User: A tyrosine sits in a loop of my target, near a histidine and several acidic residues. The target is a coil-containing protein from unclassified Caudoviricetes, and I have a 71-residue minibinder for that site.

Target sequence: MKHKHYDMIVAKAANMDLVVFQVDPNGKNKVWSEYYCEEDGDFPLFYQNCNYFLCLPQHKEACLHWLNGGAIESNETKSWVEVDSLELCTSHWYEGHFFMHEHEEFRIKPKKEKRWIAFNHENGNVFGTYSSEFNCKRAWPNLQTLEIEVEVSPQAN

Starting binder: GELTEEEERLAYRRATRLQSRAYRRIAEFEEEGDLERVRRFEAVADEGHRLHREKRYEEQIELIERVLASS

The two are predicted to dock like this:
């Protein structure tokens, strides 16, 4: 009978640069976190009663965010598209998954927020931005209020 | 025939997506308690994984698509 984590143990032994994530299924929060050994070059203890997941170092942030239920995007089609849960599975790690492939590109899905601007149709002047439609209309009651969408960089952690 | 480097990358990506879908189906059947389908899909996923290791991506695609289409 093979060790429960046999495939991950073999993959880590073959590439010590792989990032290891761990979750204790009996823990209060069940939050995935990066597993660190006490000394560089030590081999992780793969406990049979814990769950583990491995990825290439370049995918560390996106992979961890996704493991904890966050949305990520892929650039496979030359545009950033949210990764469908059908394409990735946390319950069955294998060495061929996308987080093990160096040519794949992933990012944490950017937050999108609404902003408002006031537009003078007669001269093309723009005023703003405002975080509230009400404040924009109050500041510029005689101008056209336009809603725009902006991307806000997600904070690390 | 022989595949170009780009054709192999595309086959790899499609095979990887289908392999992940098969694993997701296993998880869904486990949650439903459908043990017969769990066993069937585990066998397919194991064979798909073996083909993937051997870089036989087109065979992996064919195997998994056939099973997904019939379920």

How do they meet?

Reply: The structures and effects described here are computed predictions, plausible but unverified by measurement. That tyrosine, target Tyr94, lies against binder Gln19 and Tyr23 from helix 1, and His49 and His52 from helix 2. Helix 1 also covers target Phe98, while binder Arg13, Arg17 and Arg53 form salt bridges with target glutamates. Each candidate is compared with the incumbent, the best design so far.

User: Binder Gln19 rests on target Tyr94, and binder Ile26 on target His92. Say whether Gln19Gly/Ile26Leu raises binding.

Reply: It doesn't; it lowers predicted binding, and no reliable pose emerges. Glycine removes a side chain from beside target Tyr94 and may loosen helix 1, though the leucine could also contribute.

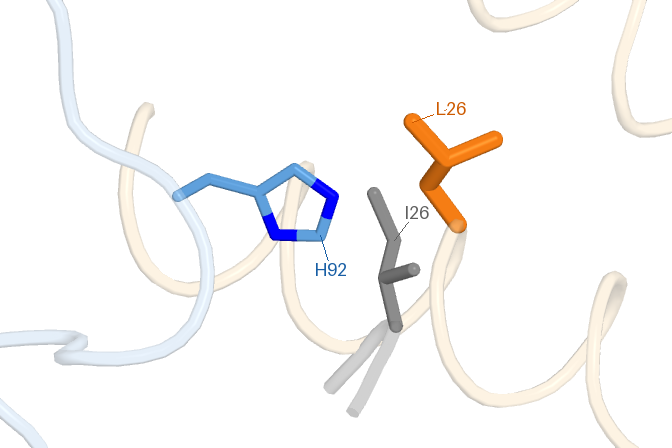
Ile26Leu beside target His92, with the old side chain gray, the new one orange and the target's residues blue. These views use one predicted model apiece and draw its polar contacts as dashes; the text goes by what most predictions agree on, which may be fewer bonds.

User: Binder Tyr12 hydrogen-bonds to the backbone of target Gly96 and leans on target His101. Predict the direction in which Tyr12Ser shifts affinity.

Reply: Neither direction; predicted affinity is about unchanged, so the incumbent stays. Serine only grazes target His101, but binder Thr16 gains hydrogen bonds to that histidine and the Gly96 backbone, and binder Arg9 meets target His103. These contacts may compensate for the missing ring.

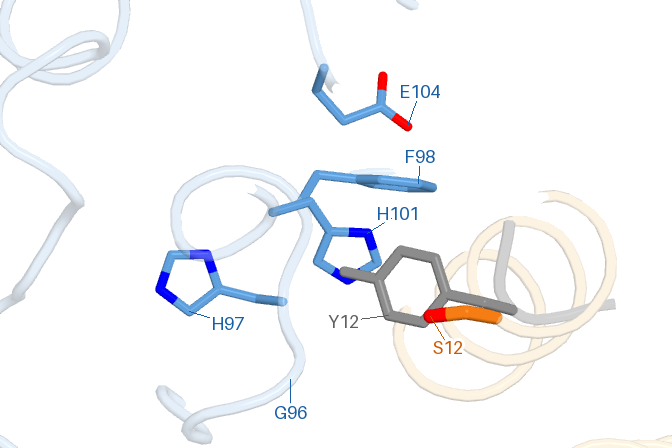
Tyr12Ser with target Gly96, His97, Phe98, His101 and Glu104.

User: Binder Arg13 and Arg17 pair with target Glu104 and Glu76 respectively, and both lie against target Phe98. Should Arg13His/Arg17His be considered a downgrade?

Reply: Yes, a predicted downgrade, with the binder's placement uncertain. Histidine is shorter and mostly neutral, so it probably cannot maintain those salt bridges. Which substitution costs more is unresolved.

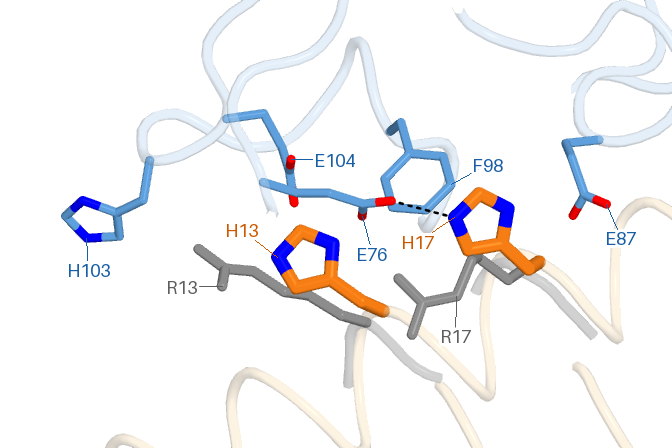
Arg13His/Arg17His with target Glu76, Glu87, Phe98 and Glu104.

User: Binder Glu30 brushes target His92, and binder Arg53, on helix 2, forms a salt bridge with target Glu95. Rate Glu30Leu/Arg53Met as a modification.

Reply: Harmful, most likely, and the modelled complex is too uncertain to show new contacts. Methionine cannot replace the charge facing target Glu95, a plausible cause, although the two substitutions are not separated here.

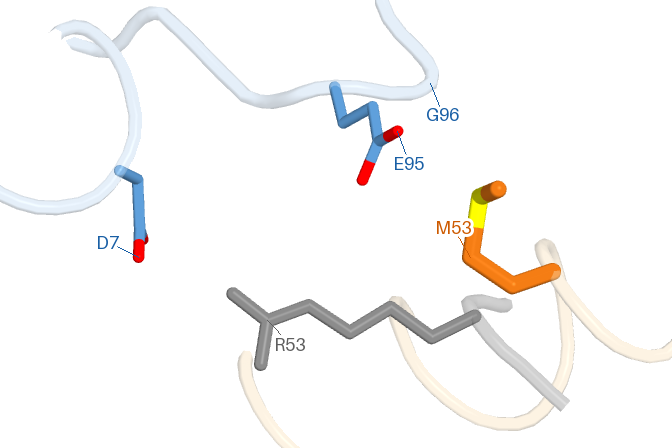
Arg53Met with target Asp7, Glu95 and Gly96.

User: Binder Thr16 sits against target His97 and Phe98, and binder Tyr23 against target Cys89, His92 and Tyr94. So if I introduce Thr16Glu/Tyr23Thr, does binding go down?

Reply: Yes, it is predicted to drop, and no dependable arrangement appears. Glutamate brings negative charge toward an acidic surface, while threonine cannot span what the tyrosine ring covers. Either could be responsible.

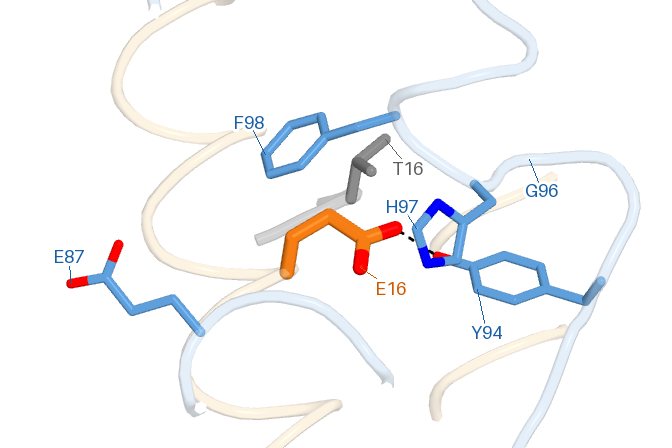
Thr16Glu with target Glu87, Tyr94, His97 and Phe98.

User: Binder Glu30 has only that glancing contact with target His92. Would Glu30Gln bind better or worse than the incumbent?

Reply: Neither; it is predicted to bind about the same and is not kept. Glutamine makes no lasting target contact. Binder Arg21 gains a salt bridge with target Glu87, and binder Ser20 meets target Thr90, but binder Ser20 and Arg24 lose their hydrogen bonds to the target backbone, and Arg24 leaves target Leu86. The shifts may cancel.

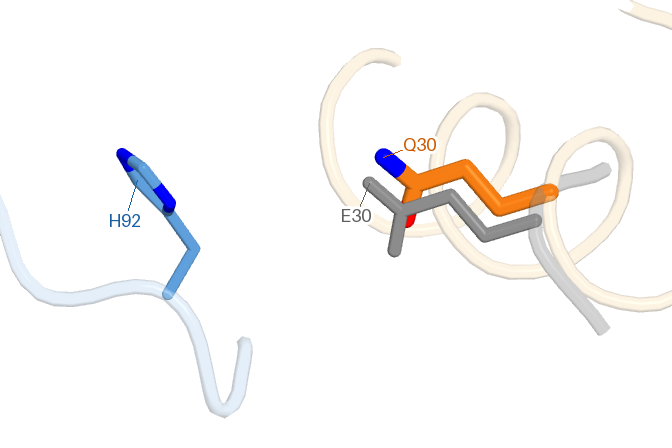
Glu30Gln beside target His92.

User: Binder Arg21, on helix 1, just reaches target Leu86. Say whether Arg21Glu raises binding.

Reply: It doesn't; computed binding falls, with no trustworthy pose. So faint a contact hardly explains that. Repulsion is a possibility, since the new glutamate would lie near target Asp84 and Glu87.

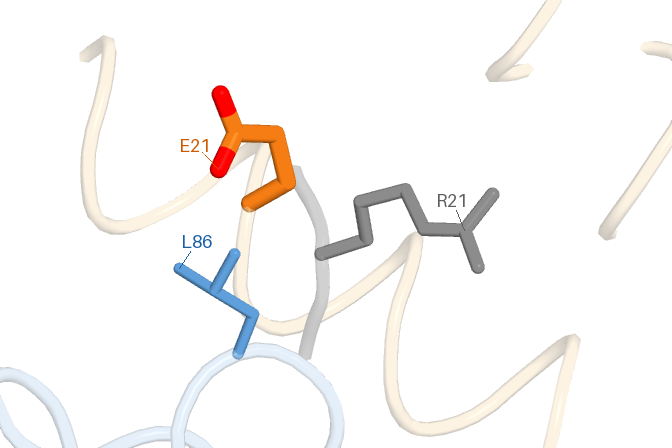
Arg21Glu beside target Leu86.

User: Binder Tyr12 contacts target Gly96 and His101, and binder Thr16 contacts target His97 and Phe98. Which way does Tyr12Thr/Thr16Phe shift affinity?

Reply: Downward; affinity is expected to drop, and the docking is unresolved. Since serine is tolerated at binder position 12, suspicion falls on phenylalanine, which may crowd the site and cannot supply threonine's compensating hydrogen bonds. This candidate does not isolate it, however.

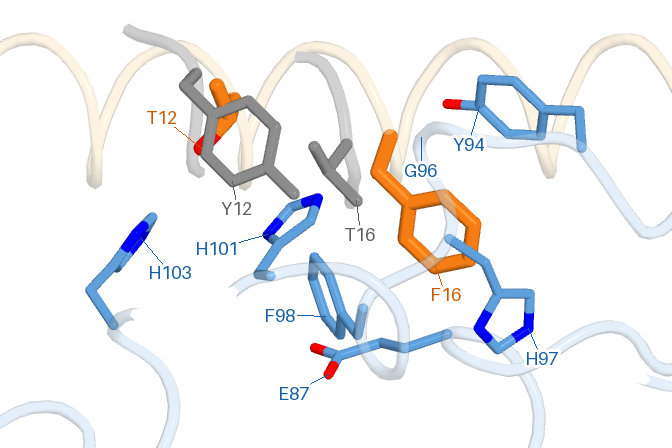
Tyr12Thr/Thr16Phe with target Gly96, His97, Phe98 and His101.

User: Binder His49, on helix 2, lies against target Tyr94. Should His49Phe count as a downgrade from the incumbent?

Reply: Yes, a downgrade in the predictions, leaving no clear pose to inspect. An aromatic ring alone is apparently insufficient. With target Asp7 and Glu95 nearby, this position probably prefers a polar side chain.

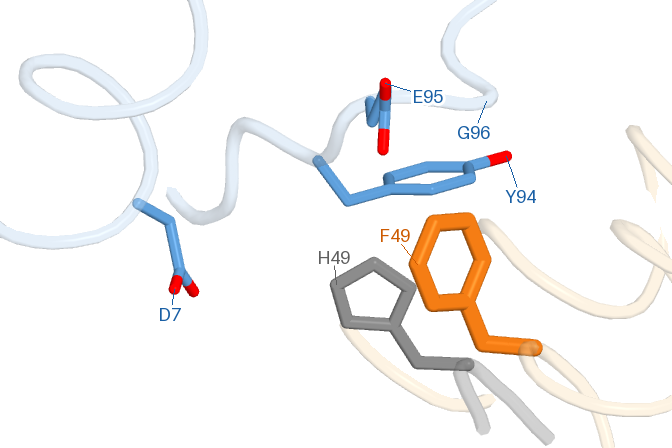
His49Phe with target Asp7, Tyr94, Glu95 and Gly96.

User: Binder Arg53 pairs with target Glu95. Rate Arg53Tyr on its own.

Reply: Most likely harmful to predicted binding, and the binder cannot be placed with confidence. Like methionine, tyrosine offers bulk without charge, which supports the inference that the salt bridge matters.

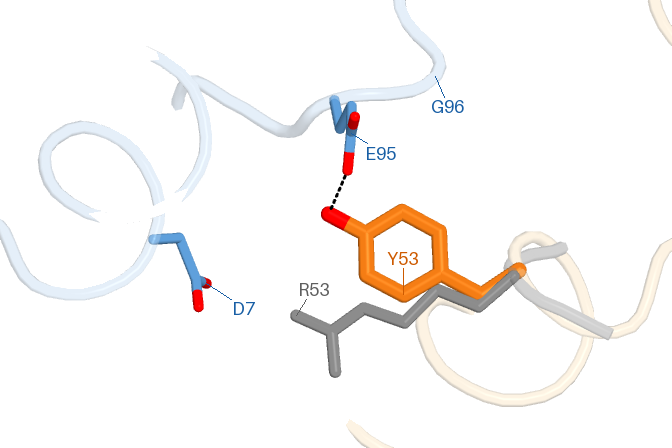
Arg53Tyr with target Asp7, Glu95 and Gly96.

User: Binder Arg17 bridges to target Glu76 and lies along target Glu87 and Phe98. If I introduce Arg17Lys, does binding go down?

Reply: No, predicted binding holds steady, and the starting design remains the incumbent. Lysine preserves the salt bridge and the packing, although binder Arg24 loses its hydrogen bond to the backbone of target Ser85. A long, positive side chain seems to suffice here.

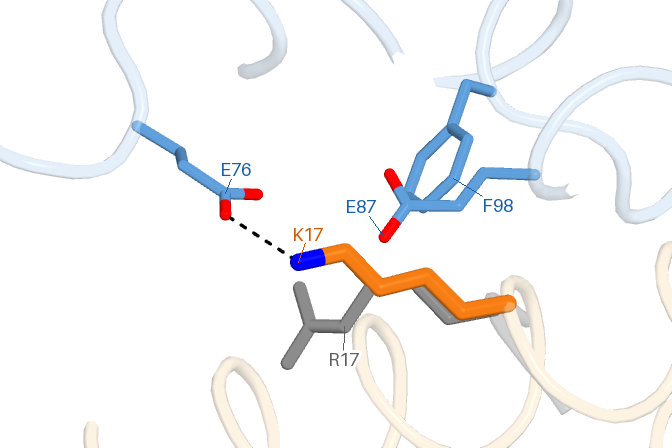
Arg17Lys with target Glu76, Glu87 and Phe98.

User: Binder His52, on helix 2, presses against target Tyr94 and Gly96. Would His52Gln bind better or worse?

Reply: Better than the incumbent, by prediction, so His52Gln is carried forward. Glutamine only skims those two residues, while binder Arg13 gains packing against target Glu104. The contacts do not readily explain the gain; perhaps a flexible amide fits beside the loop more easily than a ring.

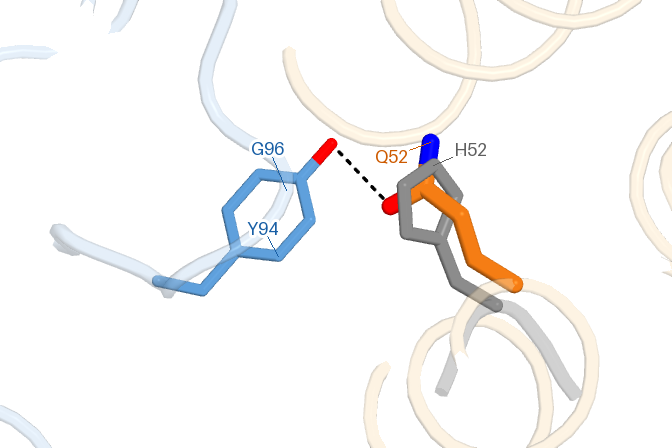
His52Gln with target Tyr94 and Gly96.

User: In this incumbent, binder His49 touches target Tyr94 and Glu95. Say whether His49Arg raises binding.

Reply: It does in the predictions, and His49Arg joins His52Gln in the incumbent. Arginine stays against target Tyr94 and adds salt bridges to target Asp7 and Glu95. Its long stem and charged tip probably serve both the ring and the acids, which phenylalanine cannot do.

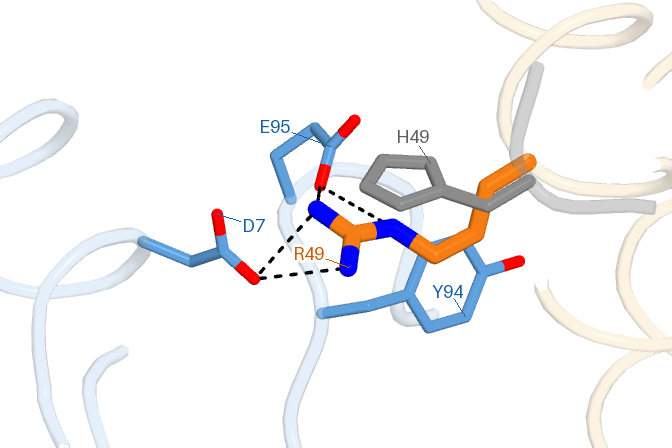
His49Arg with target Asp7, Tyr94 and Glu95.

User: On helix 1, binder Arg24 now only grazes target Cys89, and binder Ala27 has no consistent partner. Predict how Arg24His/Ala27Asp shifts affinity.

Reply: Upward; predicted affinity rises greatly, and both substitutions are kept. Binder His24 hydrogen-bonds to the backbone of target Ser85 and Leu88 and nestles against target Leu86 and Cys89. Binder Asp27 hydrogen-bonds to target Ser91 and His92. Target Leu86 also gains a backbone hydrogen bond with binder Ser20 and packing from binder Arg21. Compact polar side chains seem to match this stretch closely, though neither substitution can take the credit alone.

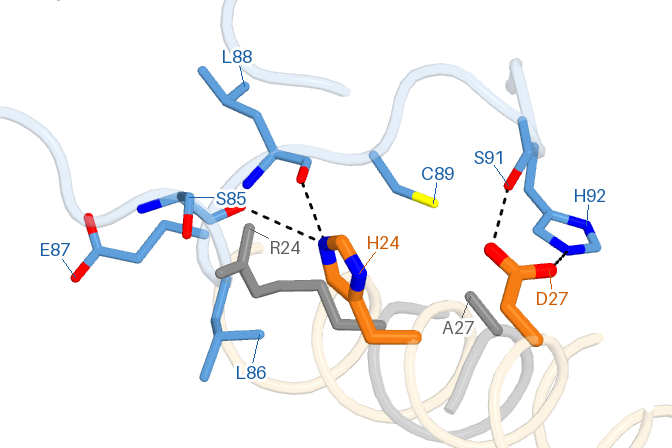
Arg24His/Ala27Asp with target Ser85, Leu86, Leu88, Cys89, Ser91 and His92.

User: Binder Arg21 now pairs with target Asp84 and rests on target Leu86, while binder Arg49 engages target Asp7, Glu95 and Tyr94. Is Arg21Ala/Arg49Leu a downgrade?

Reply: Yes, a computed downgrade. Alanine scarcely reaches target Leu86, leucine retains only the packing on target Tyr94, and the salt bridges at both positions vanish. Hydrogen bonds from binder Ser20 to the target Leu88 backbone and from binder Gln52 to target Tyr94 also go. Lost charge pairing is the likely cause, at either position or both.

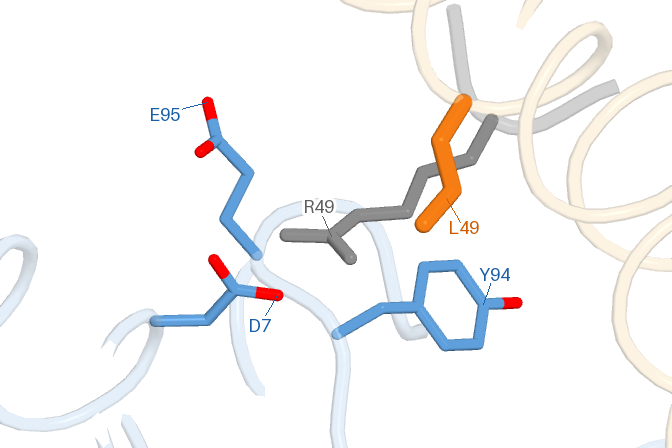
Arg49Leu with target Asp7, Tyr94 and Glu95.

User: In the incumbent, binder Gln52 now lies against target Tyr94 and hydrogen-bonds to it and to the target Gly96 backbone. Rate Gln52Arg.

Reply: Very harmful, according to the predictions. Arginine keeps the packing and the backbone bond but loses the hydrogen bond to target Tyr94. Binder Tyr12 also loses its bonds to the backbone of target Gly96 and His97, and its contact with target Phe98. The larger side chain may disturb the fit of both helices around this loop.

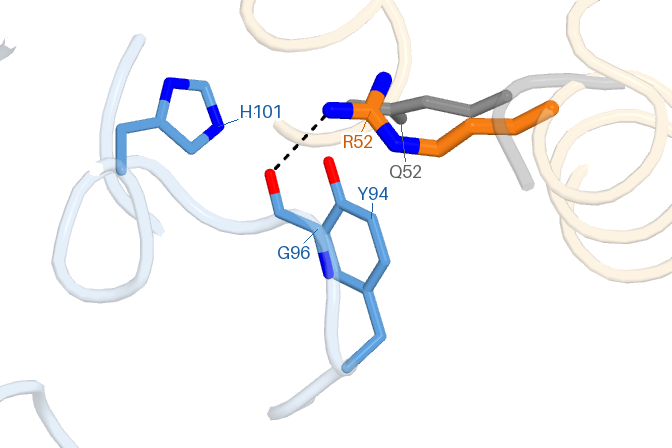
Gln52Arg with target Tyr94, Gly96 and His101.

User: Binder Glu58, on helix 3, has no persistent contact with the target. So with Glu58Arg, does binding go down?

Reply: No, it is expected to hold steady, and the incumbent stays. Arginine finds no target partner either, which suggests that extra positive charge does little away from the interface.

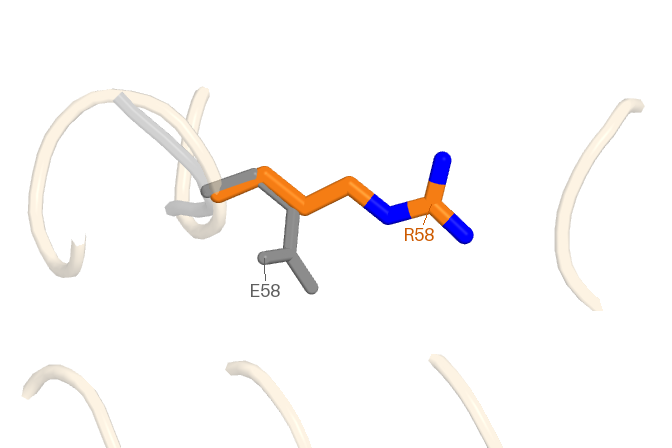
Glu58Arg, with no target residue close enough to be drawn.

User: Binder Tyr23 covers target Cys89, His92 and Tyr94, and binder Asp27 hydrogen-bonds to target Ser91 and His92. Would Tyr23Asn/Asp27Thr bind better or worse?

Reply: Far worse than the incumbent, as modelled. Asparagine still meets target Cys89 and His92, even bonding to the latter's backbone, but no longer reaches target Tyr94. Threonine keeps only the bond to target Ser91, and binder Arg49 loses its salt bridges to target Asp7 and Glu95. A poorer fit on helix 1 may thus spread to helix 2, though each substitution's share is unknown.

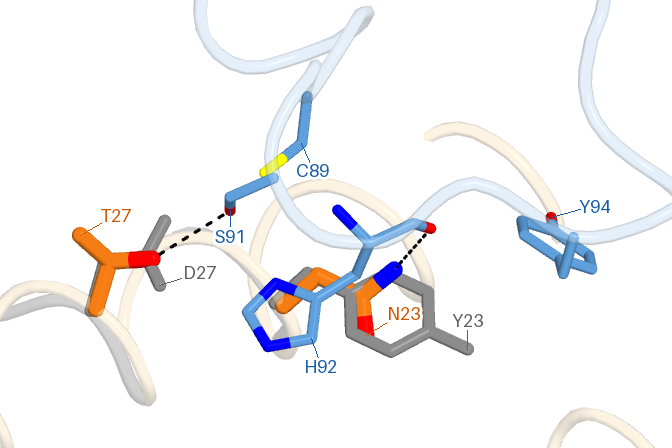
Tyr23Asn/Asp27Thr with target Cys89, Ser91, His92 and Tyr94.

User: Which design ranks best overall?

Reply: The one carrying Arg24His/Ala27Asp/His49Arg/His52Gln. It is predicted to bind far better than the start, with a confidently modelled interface.

Its sequence: GELTEEEERLAYRRATRLQSRAYHRIDEFEEEGDLERVRRFEAVADEGRRLQREKRYEEQIELIERVLASS

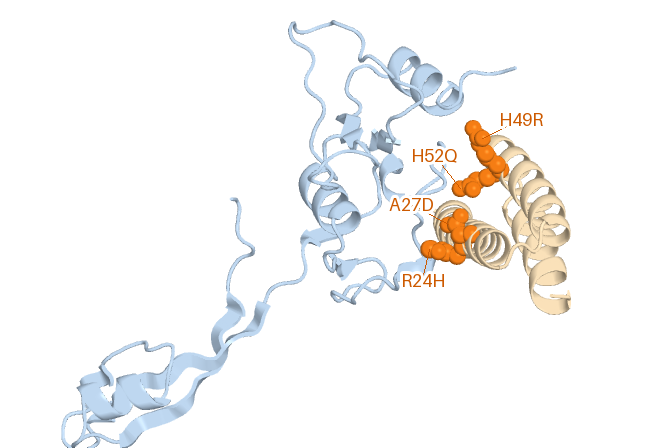
The whole final complex, with the target pale blue, the binder pale orange and the side chains that differ from the start as orange spheres.

User: What does this target want from a binder?

Reply: The predictions favor long, positive side chains facing its acids: binder positions 13 and 17 at target Glu76, Glu87 and Glu104, position 21 at target Asp84, position 49 at target Asp7 and Glu95, and position 53 at that same Glu95. Lysine serves about as well as arginine at 17.

Around target Tyr94, they favor binder Gln19, the ring of Tyr23, the stem of Arg49 and a neutral amide at 52. Along target Ser85 to His92, they favor compact hydrogen-bonding groups, namely binder Ser20 and the pair His24 and Asp27. Binder Thr16 appears to suit the space beside target His97 and Phe98, while positions 12, 30 and 58 allow some latitude.

They disfavor an acid at binder position 21, phenylalanine at 49, arginine at 52 and loss of charge at 53. Less directly, paired substitutions warn against histidines at 13 and 17, bulk or negative charge at 16, glycine at 19 and a small side chain at 23.